User: How can a nanobody grip a mostly helical surface where greasy side chains lie beside acidic groups and exposed backbone? The target is a DUF4214 domain-containing protein from Paenibacillus flagellatus.

Target sequence: MGMRIYETLQGLMRLEGEEFVAEAYRQLLDREADPVGMEHHLNLLCGGATKANIIIGLMLGAEAAVYYSQR

Starting nanobody: QVQLVESGGGLVQAGDSLTLSCAASGRTFRIKAMGWFRQHPGKEREFVASIILIFGITYYADSVKGRFTISRDDVKNMVYLQMNSLKPEDTAVYYCAAHRSVVGVSYPEAYNYWGQGTQVTVSS

Here is the predicted structure of the unmutated complex.
């Protein structure tokens, strides 16, 4: 987990487009992007969102999903 | 395929400090967050602290904020809980847990791997 965690973030930030979105899902959420989520985030990137914006949005959306699943 | 072993528990007096350690081994490459939970007698496990490994972001239960600090040693695959100003109500079995995602890090039900626990007893 040491230097590998830092290298994972660096590796993620070197990716572009679909590869970036796919790997963000795997690294942050431990799952594959669904087709709707992939298209949504690719559209955001095309519209000028930064990779950091995509990461923040993924985490916020996934956190909300976990919150509503708790009872 | 991930093993977690807690250590550092014991009997201390109110006001004392104690450091818990958690050693992670096995296939740890998918672990994205680590947490500490505790279980009081007759109660369910409750959240204490967590750390998102990739970002270093930490979270704490309100009851321990300012007294407890979670930290990590990425080289040794260790996570620590520094517990200061201990109170009798901190008496519990403390569990280390590992999570495969960066979200839901305060929910025990979300964690994939658990240690066997270490007893902390704080006498008045």
């Amino acid at each position: 987990m040491g230097m590998r965690i830092y290298e994972t973030l660096q590796g993620l930030m070197r990716l572009e487009g679909e590869e970036f979105v796919a790997e963000a899902y795997r690294q942050l959420l431990d799952r594959e992007a669904d087709p709707v989520g992939m298209e949504h985030h690719l559209n955001l990137l095309c519209g000028g969102a930064t990779k950091a914006n995509i990461i923040i949005g993924l985490m916020l959306g996934a956190e909300a999903a976990v919150y509503y699943s708790q009872r | 395929q991930v093993q977690l072993v807690e250590s550092g528990g014991g009997l201390v007096q109110a006001g004392d400090s104690l450091t818990l350690s958690c050693a992670a081994s096995g296939r740890t490459f998918r672990i994205k967050a680590m947490g500490w939970f505790r279980q009081h007698p007759g109660k369910e496990r409750e959240f204490v602290a967590s750390i998102i490994l990739i970002f270093g972001i930490t979270y704490y239960a309100d009851s321990v904020k300012g007294r407890f600090t979670i930290s990590r040693d990425d080289v040794k695959n260790m996570v620590y809980l520094q517990m200061n100003s201990l109170k009798p109500e901190d008496t519990a079995v403390y569990y280390c847990a590992a999570h495969r995602s960066v979200v839901g890090v305060s929910y025990p039900e979300a964690y994939n791997y658990w240690g066997q626990g270490t007893q902390v007893t704080v006498s008045s």

Model: It has to cover the nonpolar patches while giving nearby polar groups suitable partners. The structures and binding effects here are all computed, and would take experiments to confirm. Numbering runs sequentially along each chain, not by an antibody scheme.

At the start, the binder's CDR2 residues L53, I54 and F55 cover target M1, I5, L9, L28 and M59. In CDR1, K32 leans on target Q27. CDR3 runs along target L28 to D30 and the helix spanning M59 to Q70.

User: What does I54→M do in CDR2?

Model: Predicted affinity rises, and M54 joins the running best. Both side chains rest against target I5 and L9, so there is no new partner. The flexible, unbranched methionine may simply fit this nonpolar helix face better.

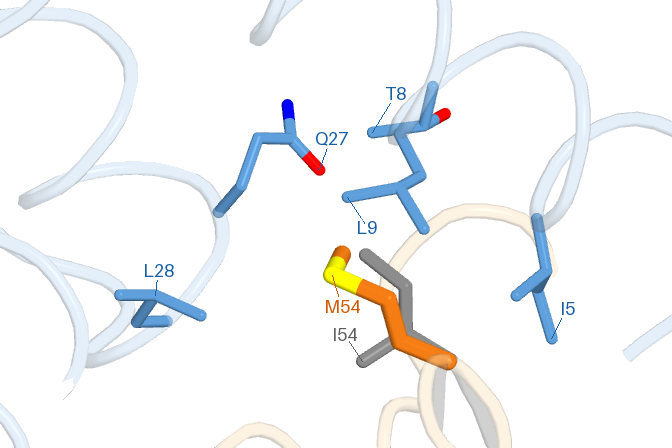
I54→M near target I5, L9 and L28, with the old side chain gray, the new one orange and target residues blue. Dashes in these pictures mark polar contacts in a single prediction; the text follows the consensus of the predictions, so the two can differ.

User: And M54→V at the same position?

Model: The modelled interaction gets weaker, so M54 stays. Valine still meets target I5 and L9, and binder Y107 even adds a contact with target Y67. Valine and isoleucine both branch near the backbone, which suggests that methionine's reach or flexibility matters.

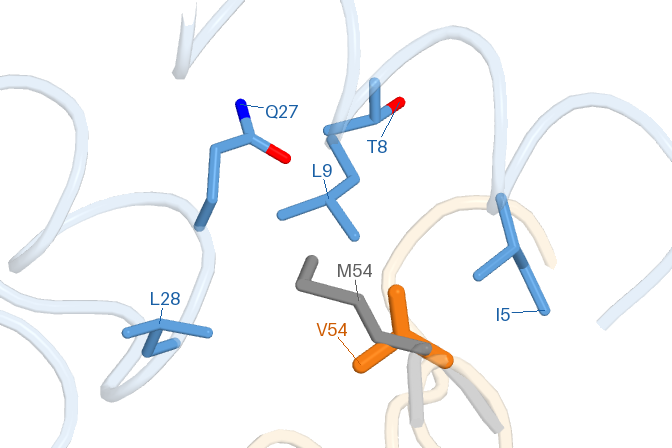
M54→V beside target I5, T8 and L9.

User: What about Y107→F in CDR3?

Model: It is predicted to be damaging, and tyrosine is kept. The ring lies against target V66 and Q70 with or without its hydroxyl. Elsewhere, binder L53 gains target M3 and M54 gains target L28, while framework D74 loses its packing against target G2. The hydroxyl may suit this partly polar spot, though no specific bond accounts for it.

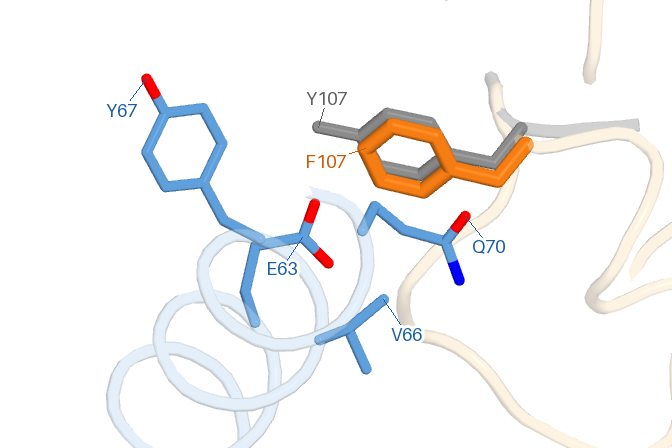
Y107→F with target V66, Y67 and Q70.

User: How does E109→F fare, further along CDR3?

Model: The modelled interaction gets stronger, and F109 is carried forward. Glutamate only grazes target Q70, whereas phenylalanine settles against both V66 and Q70, plausibly covering more nonpolar surface. Meanwhile binder M54 trades target I5 for Q27, and binder K32 loses a hydrogen bond to the Q27 backbone.

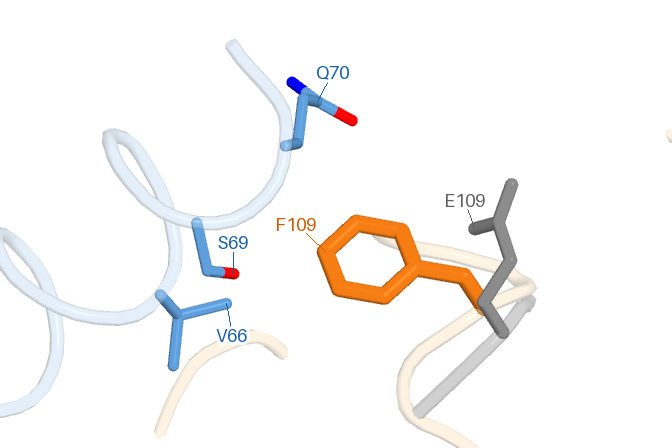
E109→F near target V66, S69 and Q70.

User: What happens with K32→Y in CDR1?

Model: Predicted affinity falls sharply, so lysine remains. K32 lies against target Q27, but the tyrosine variant cannot be placed reliably on the target. A rigid ring may fit poorly where a slender, flexible chain sits.

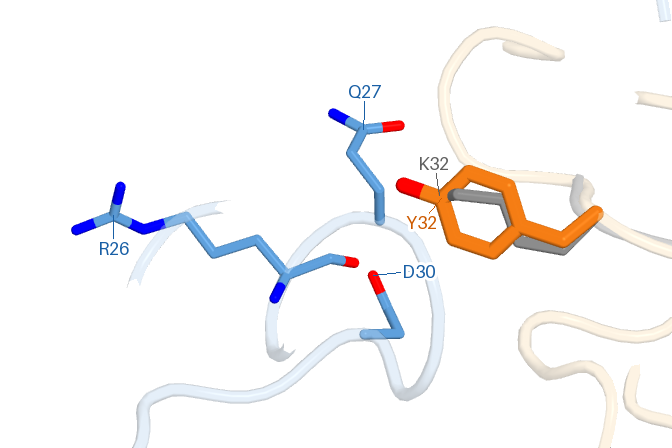
K32→Y laid onto the earlier design's pose, near target R26, Q27 and D30.

User: And Y107→D?

Model: This is predicted to be severely damaging and is dropped. The ring that covers target V66 and Q70 is gone, and no dependable binding arrangement emerges. A short, charged aspartate is probably a poor cover for valine.

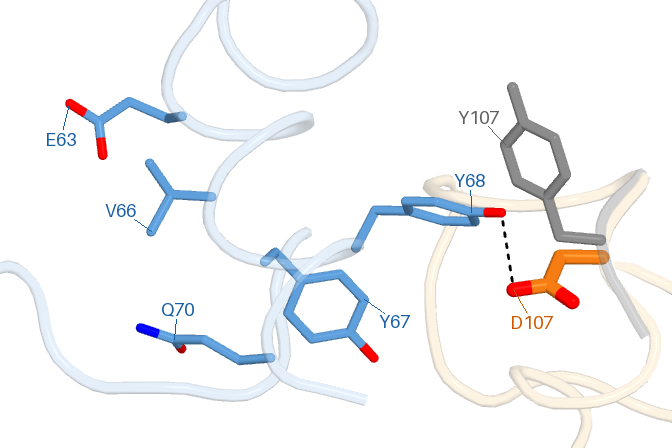
Y107→D among target E63, V66, Y67 and Q70.

User: What if L53→R and Y107→T come together?

Model: The modelled interaction gets much weaker, and neither is kept. Binder L53 normally touches target M1 and I5, and Y107 touches V66 and Q70; the variant's contacts are too uncertain to describe. Either charge on a greasy patch or loss of the ring could be responsible.

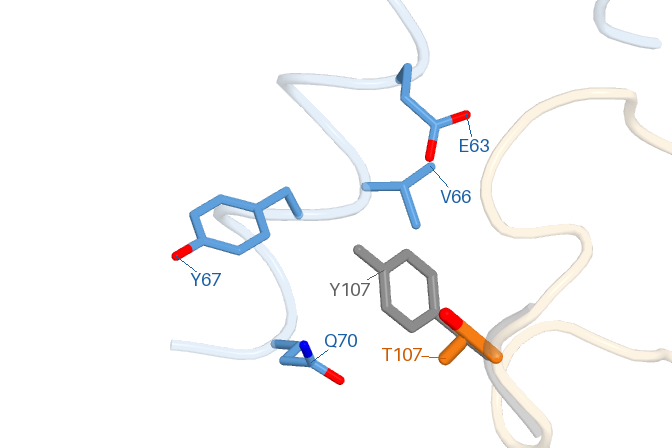
Y107→T laid onto the earlier design's pose, beside target V66, Y67 and Q70.

User: How about K32→Q?

Model: Predicted affinity falls, leaving the running best unchanged. Glutamine replaces lysine's packing against target Q27 with a hydrogen bond to that residue's backbone. Binder L53 also loses target M1, and M54 shifts from target Q27 to L28. The new bond apparently does not repay the lost packing or positive charge.

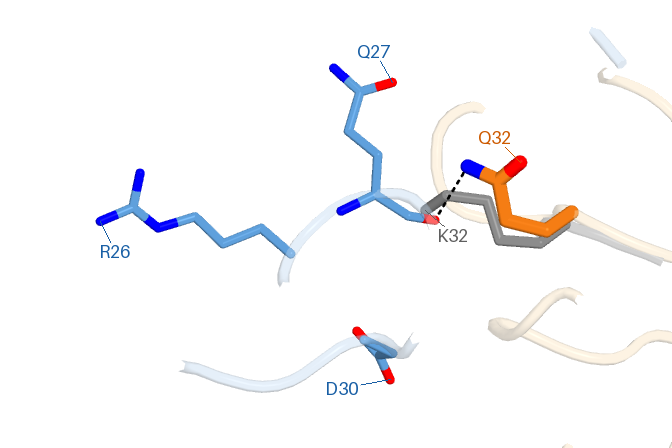
K32→Q with target R26, Q27 and D30.

User: What does S101→G do in CDR3?

Model: It is predicted to be highly damaging, so serine stays. S101 hydrogen-bonds to the backbone of target L28, while the glycine variant has no trustworthy placement. Removing the hydroxyl and loosening the loop could both contribute.

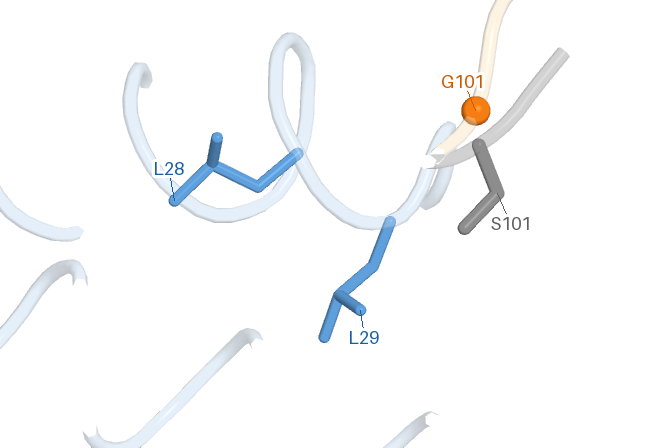
S101→G beside target L28 and L29.

User: And a round combining L53→E with F109→I?

Model: Predicted affinity falls steeply, and both are discarded. The pair puts an acid where leucine meets target M1 and I5, and removes the ring from target V66 and Q70. The resulting complex is uncertain, and the two effects cannot be separated.

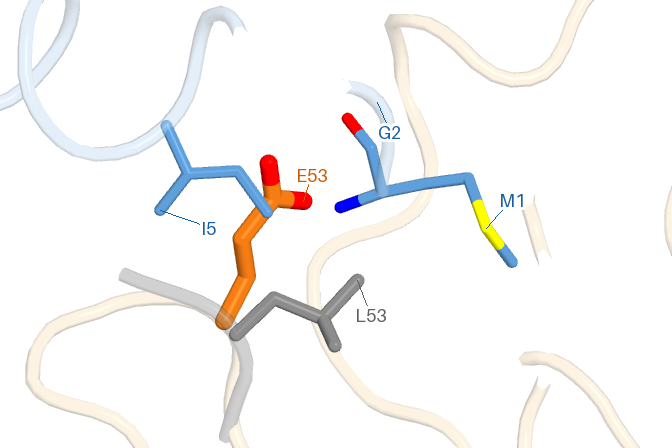
L53→E laid onto the earlier design's pose, near target M1, G2 and I5.

User: What about L53→I with V102→I?

Model: The modelled interaction gets far weaker, so the running best stands. L53 covers target M1 and I5, while CDR3's V102 nestles against target L28 and M59 and forms a backbone-to-backbone hydrogen bond with L28. The variant finds no convincing docked position. Both substitutions preserve nonpolar character, so shape probably matters at one or both sites.

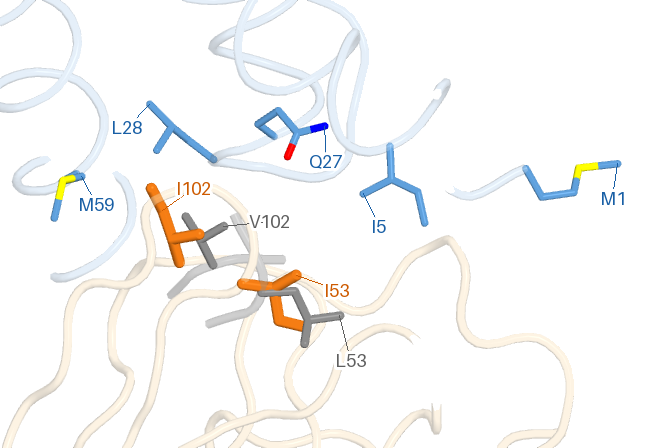
V102→I and L53→I with target M1, I5, L28 and M59.

User: How do F29→S and K32→R fare together in CDR1?

Model: The pair is predicted to be advantageous, and both enter the running best. Binder F29 has no persistent target contact, and S29 only brushes target I5. Where lysine rests against target Q27, arginine hydrogen-bonds to both its side chain and its backbone. Binder M54 also leaves Q27 for target I5 and L28. Arginine's multiple hydrogen-bond donors offer a plausible explanation, but neither substitution is tested alone.

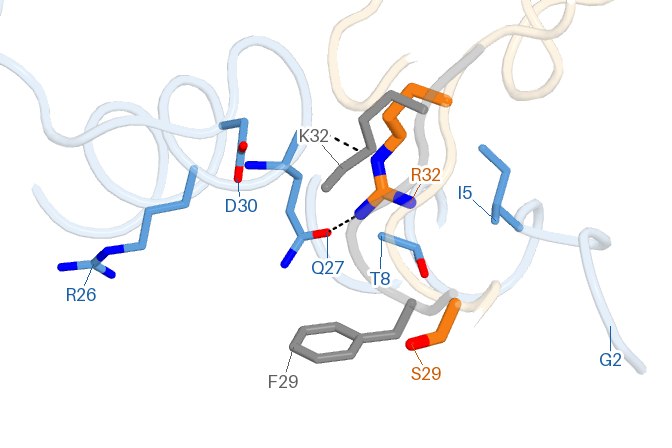
K32→R and F29→S near target I5, R26, Q27 and D30.

User: What follows from R30→L in the same loop?

Model: Predicted affinity falls, and arginine is retained. In the running best, binder R30 hydrogen-bonds to target Q27 and forms a salt bridge with target D30. Leucine's side chain can do neither and makes no lasting contact, which likely explains the loss.

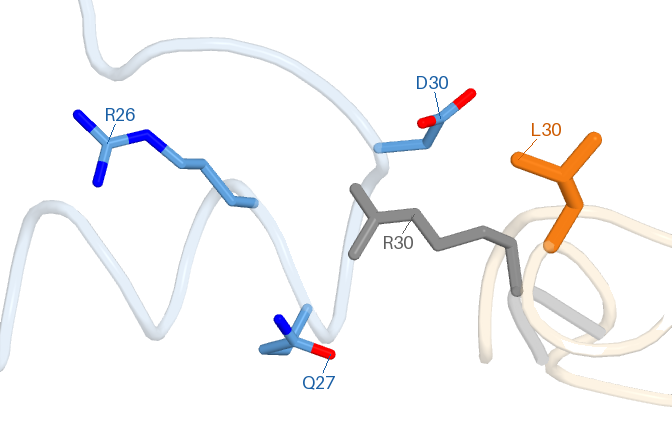
Binder R30→L beside target R26, Q27 and D30.

User: And I31→P next door?

Model: The modelled interaction gets weaker, so I31 stays. Isoleucine only skims target I5, and proline has no stable contact. Binder R32 loses its bond to the target Q27 side chain, instead bonding to the R26 backbone and lying against Q27 and D30. Binder M54 loses target L28, and F55 loses target L9. Proline may reshape the loop and disturb its neighbors.

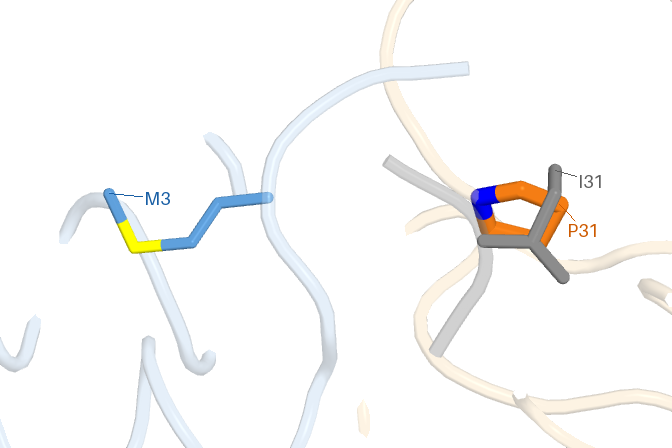
I31→P with target M3.

User: What does F109→D do?

Model: It is predicted to be tolerated, with essentially no change, and F109 stays in the running best. At this stage the ring rests on target V66, whereas aspartate just grazes Q70. That tempers the earlier gain over glutamate: the ring's packing seems dispensable in this background, and the contacts do not say why.

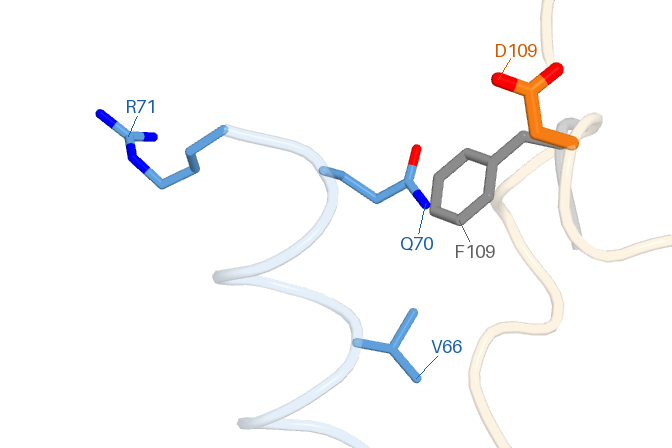
F109→D near target V66, Q70 and R71.

User: How about R100→K in CDR3?

Model: Predicted affinity falls a long way, so R100 is kept. Arginine both lies against target D30 and forms a salt bridge with it, while the lysine variant yields no reliable complex. Positive charge alone seems insufficient; arginine's reach and flat guanidinium group may be needed.

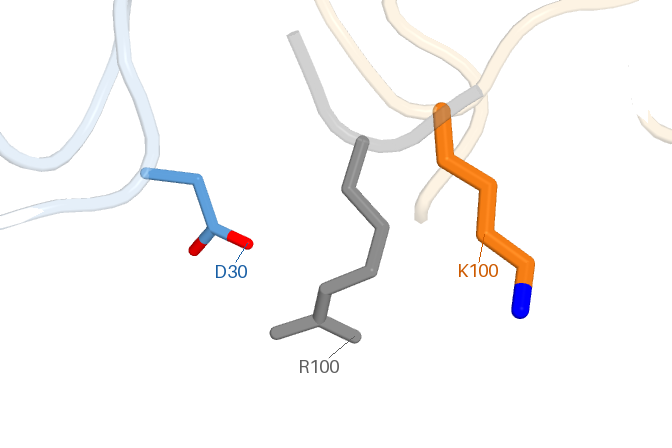
R100→K beside target D30.

User: What happens with G56→D in CDR2?

Model: This substitution is predicted to be advantageous and is carried forward. Neither residue makes a sustained contact with the target, so the contacts do not explain the gain. An effect on loop shape or overall charge is possible.

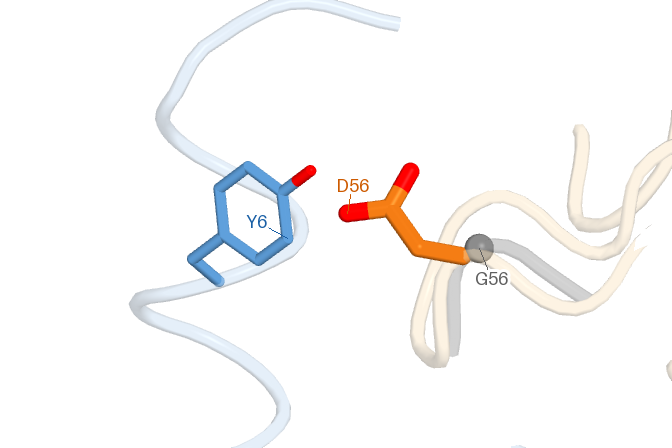
G56→D with target Y6.

User: And F55→M beside it?

Model: The modelled interaction gets much weaker, and phenylalanine stays. Binder F55 spans target L9, L28 and M59, whereas methionine keeps only M59. The broad ring appears to bridge three separate stretches of the target in a way that a thin chain cannot.

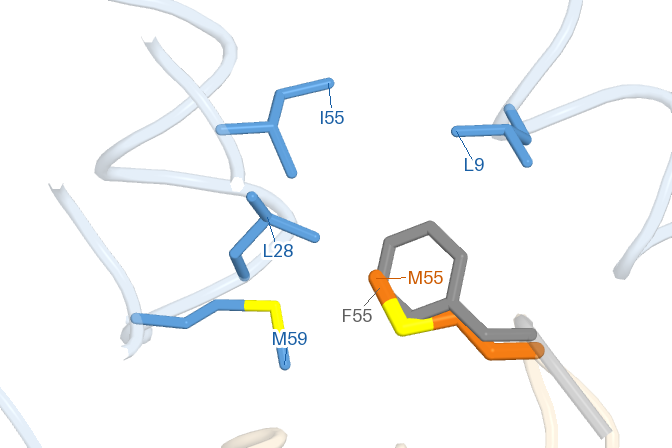
Binder F55→M among target L9, L28, I55 and M59.

User: Which design is best overall?

Model: It carries F29→S, K32→R, I54→M, G56→D and E109→F. Its modelled interaction is far stronger than that of the starting design, and its interface is predicted with confidence.

Final sequence: QVQLVESGGGLVQAGDSLTLSCAASGRTSRIRAMGWFRQHPGKEREFVASIILMFDITYYADSVKGRFTISRDDVKNMVYLQMNSLKPEDTAVYYCAAHRSVVGVSYPFAYNYWGQGTQVTVSS

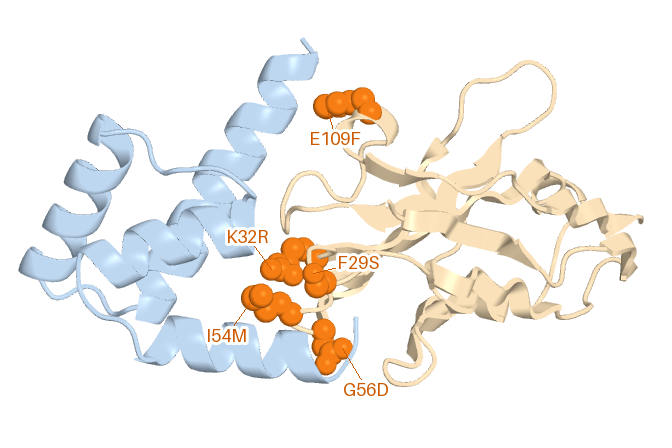
The whole final complex, with the target pale blue, the binder pale orange and side chains that differ from the start as orange spheres.

User: What does this target want from a binder?

Model: The predictions favor a well-shaped nonpolar core in CDR2: leucine at 53 against target M1 and I5, flexible methionine at 54 across target I5, T8, L9 and L28, and an aromatic ring at 55 joining target L9, L28 and M59.

In CDR3, they favor keeping S101 and V102, which hydrogen-bond to the target L28 backbone, and tyrosine at 107 over target V66. Binder V103 and G104 also engage target E63, though neither is varied. Phenylalanine at 109 is a less certain asset.

Along the polar edge formed by target Q27 and D30, the predictions favor arginines at binder positions 30, 32 and 100, with the caveat that R32 is only assessed alongside S29. Aspartate at 56 is favored without an evident contact.

They argue against branched replacements for M54, tyrosine or glutamine at 32, proline at 31, glycine at 101 and losing the ring at 55 or 107. Even conservative substitutions such as R100→K and Y107→F lower predicted affinity, so preserving a side chain's general chemical class is no guarantee at this interface.